# Shaping a minibinder for a DUF3806 protein

The target is a DUF3806 domain-containing protein from Bacteroidota, and the sequence here may represent one domain of it. Its binding site spans a set of strands bearing hydrophobic and polar side chains, together with the surrounding loops.

Target sequence: MNSVLKNTINYRKEWNKKLKKMIINNLEKIVKESGLKAEVIVHDQYEGLEAISLFAGAKESGIYEKVSDGVKKPLIRTGGMLMFQQLFNGKISIWVNYPYIEGIGDPKAPKMLEIVRPHELKEVNILRYAEQFVEAITEWEDYDDDLPPAAGIGFNHQAASIK

Starting minibinder, 63 residues: MTEEELIEKVLEFAERRAKDLSEEDGKNAYEQGLHILRIFKEASPRGITKQQADMAIEILDKI

Predicted complex (target, then binder):
Amino acid sequence: MNSVLKNTINYRKEWNKKLKKMIINNLEKIVKESGLKAEVIVHDQYEGLEAISLFAGAKESGIYEKVSDGVKKPLIRTGGMLMFQQLFNGKISIWVNYPYIEGIGDPKAPKMLEIVRPHELKEVNILRYAEQFVEAITEWEDYDDDLPPAAGIGFNHQAASIK
Amino acid sequence: MTEEELIEKVLEFAERRAKDLSEEDGKNAYEQGLHILRIFKEASPRGITKQQADMAIEILDKI
Repeated sequence: MNSVLKNTINYRKEWNKKLKKMIINNLEKIVKESGLKAEVIVHDQYEGLEAISLFAGAKESGIYEKVSDGVKKPLIRTGGMLMFQQLFNGKISIWVNYPYIEGIGDPKAPKMLEIVRPHELKEVNILRYAEQFVEAITEWEDYDDDLPPAAGIGFNHQAASIK
Repeated sequence: MTEEELIEKVLEFAERRAKDLSEEDGKNAYEQGLHILRIFKEASPRGITKQQADMAIEILDKI
């Protein structure tokens, strides 16, 4: 009895047939409608382990850290990432990597949103995850040190003594 | 932890996870670990973070 293997094959077919394109199209729509400086990245080099991400990029923050006398390094701002990732069993992992500025507090831990079967991931779900991500990015971009983090979990302020 | 140490931590977990699976699934689990790390490295030009490594392990653990 290899029902797990049959499910994996069917899940991969659902991804290849329709789901991959649906995710790409909906994420591209959100980028256009939101005006967010982000790009849809397709990771399809390895069949069965493909992924589609909405990546808000990385750039110099404008903040510098003094390394030694006369030497400064730019601190990097990452914009975060929303990921739809095909797992080896054919299910889809959806997770978020939050933005942060290098050297300014601890990065907020990435969050696993859900692991679903391909047929469970409908257009409305994709749009909802992407809107949650855009909201998180927007709230982060409005954040400075004199305001509490949105959503109450912040940029890892709860663990100031990270290892 | 250096980036190299974080990468090693994820791959050691993927290898251990792989030993708990069939030979085919174990090979796929290790390859999944490599793929997750590559994606995180693209998102983090100064190297992957501890938090990303922890997420990679969480993903591998939930498969």

The binder meets this site through its second and third helices, the loop between them and its final residue. All structures and binding outcomes below are computed predictions, with nothing measured. Each design is built from the incumbent, the best design so far, and compared with it. Its mutations carry forward only if it ranks higher.

## 1. R46Y

R46Y, in the loop between the binder's second and third helices, ranks about level with the starting design. Arg46 forms a salt bridge with target Glu102 but also lies near the like charge of target Lys73. Tyrosine removes both electrostatic effects, moves a hydrogen bond from the target backbone at Pro74 to Ile76, and adds packing against target Thr78 and Tyr100. The gains and losses may cancel, and the start remains the incumbent.

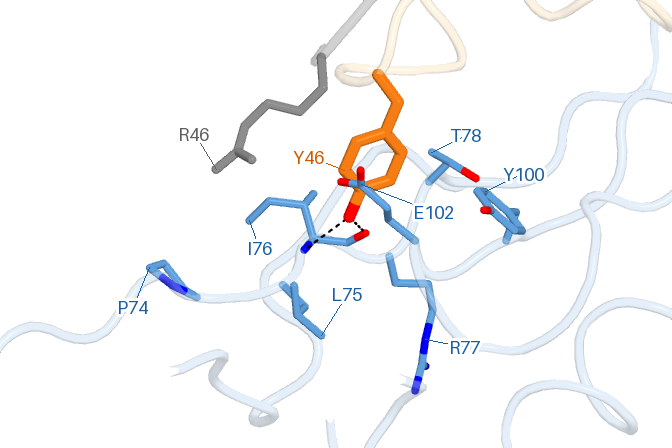
R46Y is shown with the old side chain in gray, the new one in orange, and target residues including Ile76, Tyr100 and Glu102 in blue. Only one of the repeated predictions is pictured each time, with dashes for its possible hydrogen bonds; the discussion ignores those that don't recur across predictions.

## 2. I36K and I59A

With I36K in helix 2 and I59A in helix 3, the design ranks far lower and is dropped. In the incumbent, Ile36 only grazes target Gln85, while Ile59 rests against target Trp95 and Met112. The variant cannot be placed reliably on the target, so any explanation is tentative. Lysine may disturb the binder's own packing, and alanine may leave a hydrophobic patch uncovered, but their effects cannot be separated.

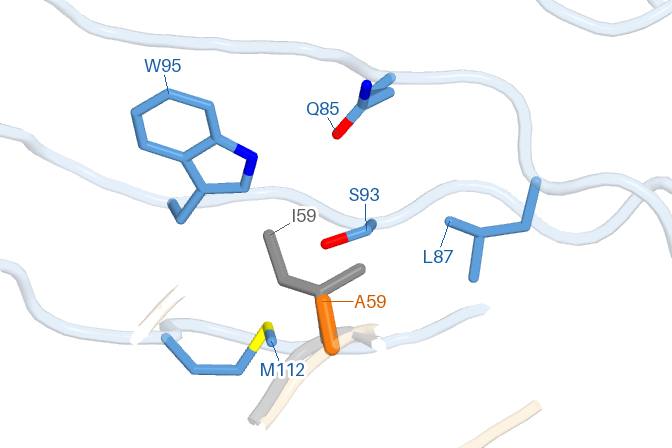
I59A is shown near target Trp95 and Met112, with the variant laid onto the earlier design's pose.

## 3. H35F and R38E

Pairing H35F with R38E, both in helix 2, leaves the rank essentially unchanged. His35 lies against target Tyr46 and Leu49. Phenylalanine keeps the Leu49 contact and trades Tyr46 for target His43, Glu50, Ala51 and Gln85. Binder Glu38 finds no lasting partner where arginine had only a marginal contact, and binder Ile59 loses target Trp95. The ring's wider reach brings no net benefit in this pairing, and neither mutation is kept.

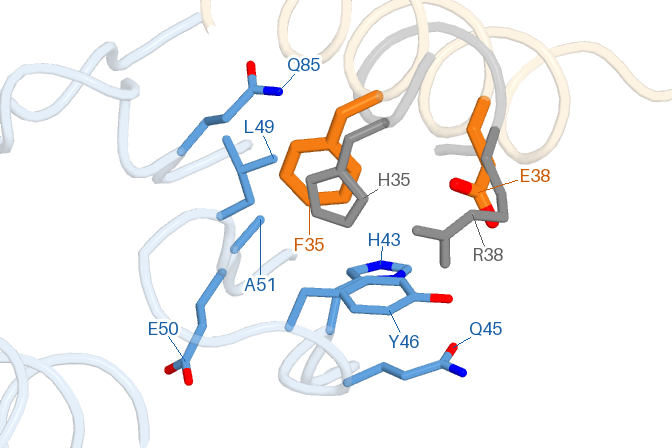
H35F and R38E appear with target His43, Gln45, Tyr46, Leu49 and Gln85.

## 4. A43Q

A43Q, near the end of helix 2, ranks alongside the incumbent. Glutamine preserves alanine's contact with target Met81, reaches target Phe55 and hydrogen-bonds to target Asn97. However, binder Gln52 loses its own bond to Asn97. One glutamine seems simply to take over from another, and Ala43 stays.

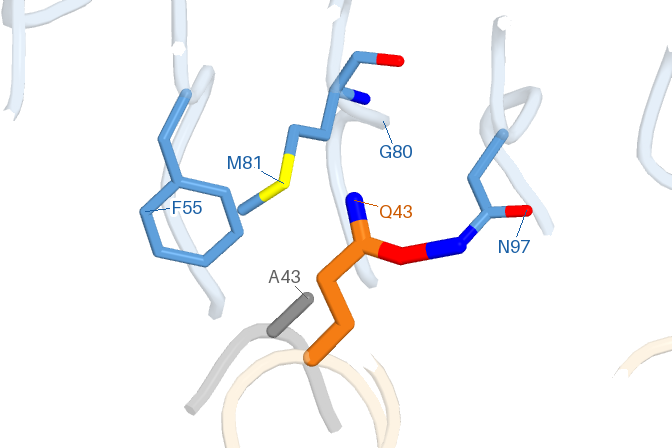
A43Q is drawn beside target Phe55, Met81 and Asn97.

## 5. Q51V

The design carrying Q51V in helix 3 ranks lower. Gln51 lies along Pro107 and Ala109 in a target loop, and the valine variant yields no dependable bound structure for comparison. Valine is shorter, branches close to the backbone and is less favorable in helices, so either reach or helix stability could suffer. Gln51 is retained.

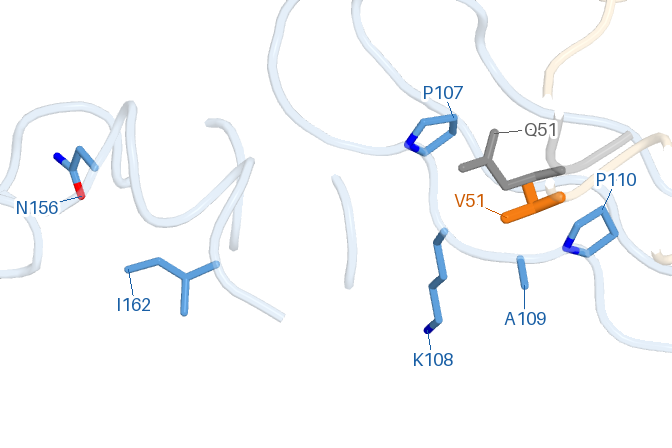
Q51V is shown with the target loop from Pro107 to Pro110.

## 6. A43T and R46E

Combining A43T in helix 2 with R46E in the following loop makes little difference to the rank. Threonine touches target Phe55 as well as Met81. Glutamate gives up arginine's salt bridge to target Glu102 but hydrogen-bonds to target Tyr100. Elsewhere, binder Glu58 and Lys62 gain packing against target Met112, while the hydrogen bonds to target His43 and Asn97 disappear. The salt bridge again looks replaceable, and the incumbent stands.

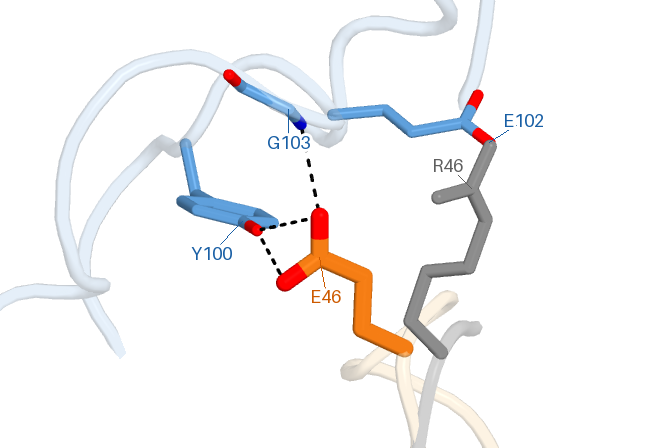
R46E is shown near target Tyr100 and Glu102, with the old binder laid onto the new pose.

## 7. H35N and M55F

H35N in helix 2 and M55F in helix 3 together rank higher, and this design becomes the incumbent. Asn35 replaces histidine's packing with a hydrogen bond to the backbone of target Leu49. Binder Phe55 keeps methionine's contacts with target Pro110, Lys111 and Met112 and also reaches target Trp95, whose broad aromatic surface plausibly suits a second ring. Either mutation, or both, could account for the predicted gain.

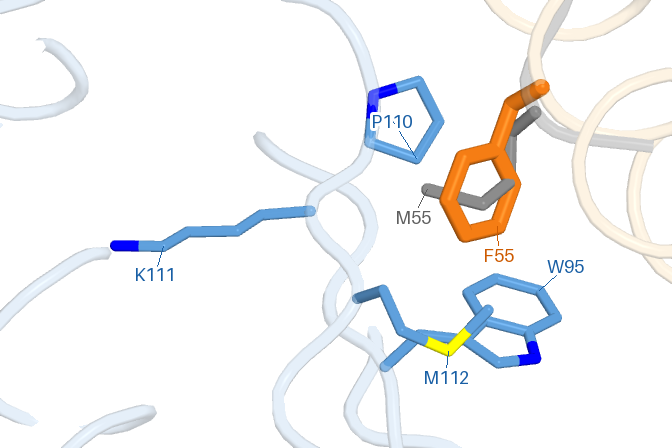
M55F sits among target Trp95, Pro110, Lys111 and Met112.

## 8. I39V

Shortening a helix 2 side chain with I39V makes the design rank lower. In the incumbent, Ile39 packs against target His43, Met81 and Met83. Valine still meets both methionines and picks up target Trp95, but no longer touches His43. Isoleucine's extra carbon probably fills the space over these strands more completely, and Ile39 stays.

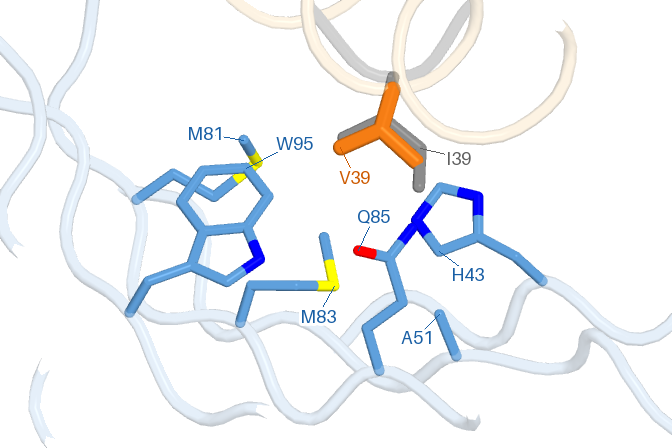
I39V is drawn with target His43, Met81, Met83 and Trp95.

## 9. R38L and Q51E

R38L in helix 2 and Q51E in helix 3 give a design of about the same rank, so neither carries forward. Leucine loses arginine's hydrogen bond to target Gln45, and binder Asn35 loses its bond to the target backbone. Glu51 lies against target Pro107 and Ala109 just as glutamine does. Taken with the valine result, this suggests that shape or helix preference matters more than charge at binder position 51.

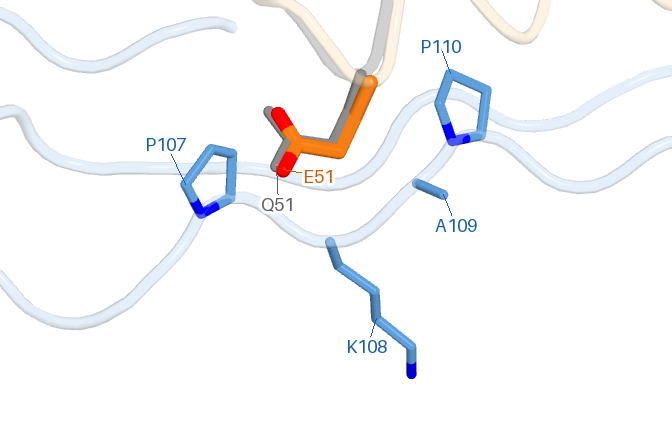
Q51E appears beside target Pro107, Lys108 and Ala109.

## 10. A29R

The rank holds about steady with A29R in helix 2. Arginine packs against target Phe88 as alanine does, presumably through the hydrocarbon part of its side chain. Nearby, binder Gln32 gains packing against that ring while binder Asp25 loses it. The contacts appear to be redistributed without net benefit, and Ala29 remains.

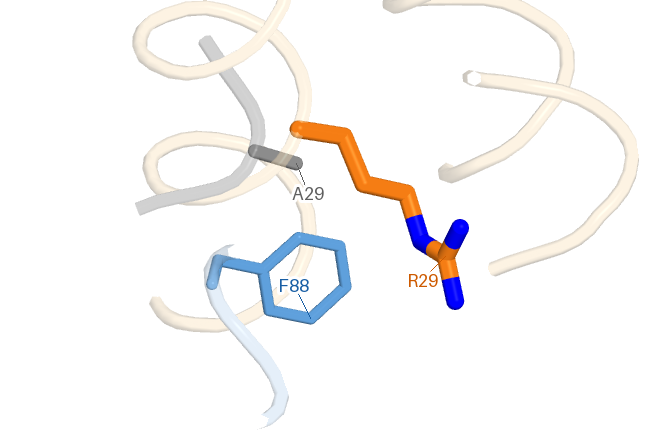
A29R is shown next to target Phe88.

## 11. D20L and I63L

D20L in helix 1 and I63L at the binder's C-terminus rank on a par with the incumbent and are not adopted. Neither aspartate nor leucine at position 20 makes a persistent contact with the target. Leu63 covers target Leu87 and Phe88 as isoleucine does, which suggests that this hydrophobic patch accepts either branching pattern.

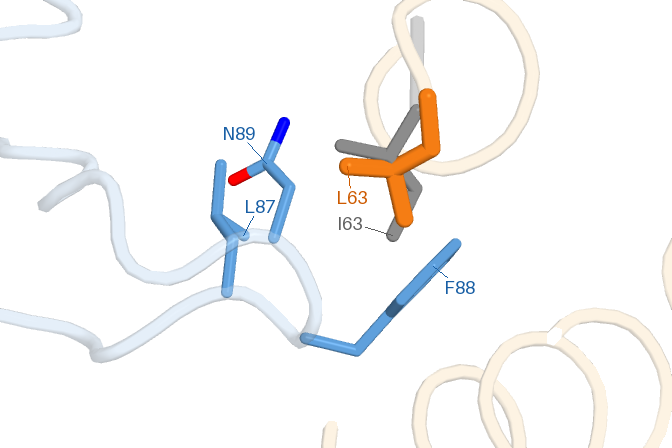
I63L is drawn with target Leu87, Phe88 and Asn89.

## 12. K62R

K62R, in helix 3, ranks neither clearly higher nor lower. Both side chains lean against target Ile115, and both offer a hydrocarbon stem with a positive tip. Arginine's larger charged group finds no new polar partner, which may explain the similar result. The incumbent keeps Lys62.

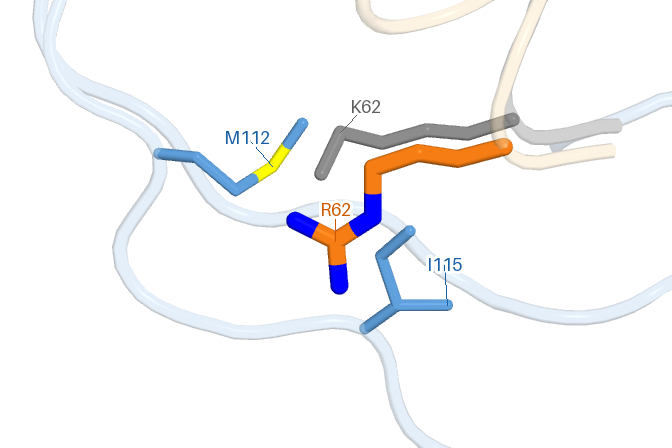
K62R appears near target Met112 and Ile115.

## 13. N28V and F55L

With N28V in helix 2 and F55L in helix 3, the design ranks lower and is set aside. Val28 touches target Phe88 as asparagine does, and Leu55 retains all of phenylalanine's partners, including target Trp95, so these contacts alone do not explain the drop. Other contacts shift, with binder Ile39 exchanging target Met81 for Trp95. Leucine may fill the space less well than a ring, or valine may destabilize helix 2.

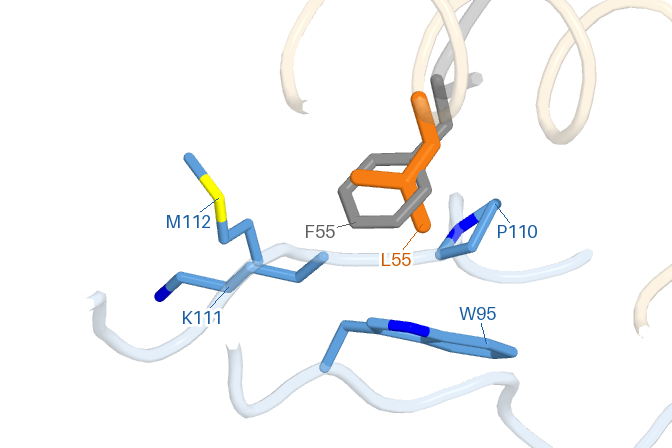
F55L is shown among target Trp95, Pro110, Lys111 and Met112.

## 14. E31K and R38D

Reversing two charges on helix 2, with E31K and R38D, produces a design that ranks higher and takes over as incumbent. Glu31 only skims target Leu49, whereas Lys31 packs against target Tyr46. Asp38 gives up arginine's hydrogen bond to target Gln45. Meanwhile, binder Asn35 gains contact with target Tyr46, and binder Ile39 with target Trp95. The helix may be better seated, although neither mutation can be credited alone.

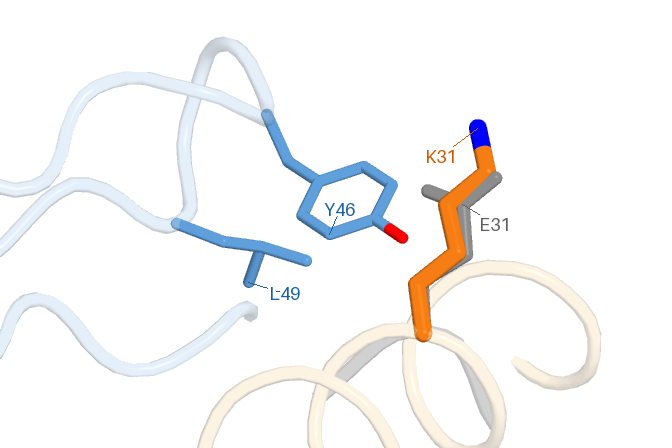
E31K is drawn beside target Tyr46 and Leu49.

## 15. N35Q

N35Q, in helix 2, ranks higher and is carried forward. Glutamine keeps asparagine's packing against target Tyr46 and its hydrogen bond to the backbone of target Leu49. Longer by one methylene group, it also touches and hydrogen-bonds to target Gln85, while binder Asp38 gains a bond to target Tyr46. The likely advantage is an amide that can bridge a target loop and a neighboring strand.

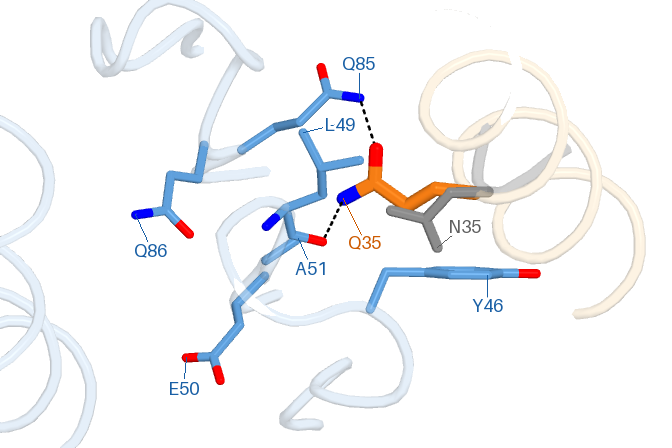
N35Q appears with target Tyr46, Leu49 and Gln85.

## 16. Q35F

Q35F, at the same helix 2 position, ranks lower, so Gln35 stays. Phenylalanine packs against target His43, Gln45, Glu50 and Ala51, but its ring cannot make glutamine's hydrogen bonds to target Leu49 and Gln85. The bond from binder Asp38 to target Tyr46 also disappears. Phenylalanine may have looked harmless in design 3 because the histidine it replaced had no such bonds to lose.

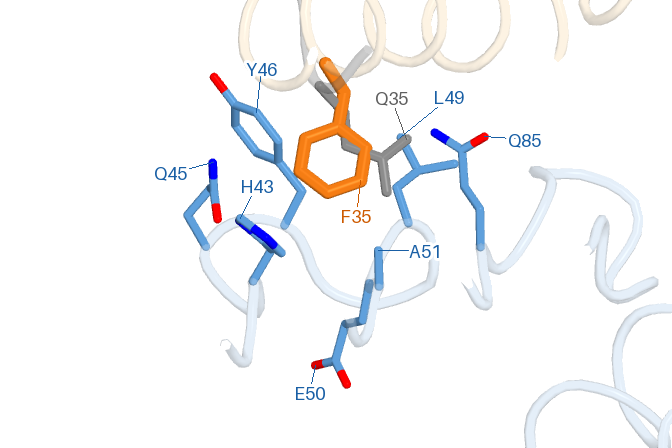
Q35F is shown among target His43, Gln45, Leu49, Glu50, Ala51 and Gln85.

## The overall best design

Design 15 is the best of the series and ranks far higher than the start. It differs from the start by E31K, H35Q, R38D and M55F, and its interface is predicted with confidence.

Final sequence: MTEEELIEKVLEFAERRAKDLSEEDGKNAYKQGLQILDIFKEASPRGITKQQADFAIEILDKI

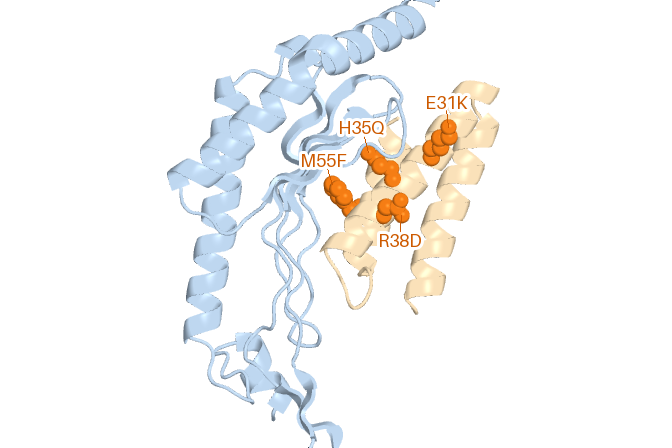
The whole final complex is shown with the target in pale blue, the binder in pale orange, and the side chains that differ from the start as orange spheres.

## What this target wants from a binder

The predictions favor a well-placed polar side chain beside close hydrophobic packing on helix 2. The clearest evidence comes from single mutations. Binder position 35 does best with glutamine, which reaches both the backbone of target Leu49 and target Gln85. Position 39 prefers isoleucine to valine over target His43, Met81 and Met83. On helix 3, position 51 appears to need a long side chain such as glutamine or glutamate along target Pro107 and Ala109.

Paired mutations give less certain support to binder Phe55 and Ile59 against target Trp95, to Lys31 with Asp38 near the target's Tyr46 loop, and to keeping Ile36. Binder positions 29, 43, 46, 62 and 63 touch the target but accept the replacements tried without a clear change in rank.

For predicted binding, the choices to avoid are phenylalanine in place of Gln35, valine at position 39 or 51, N28V with F55L, and above all I36K with I59A.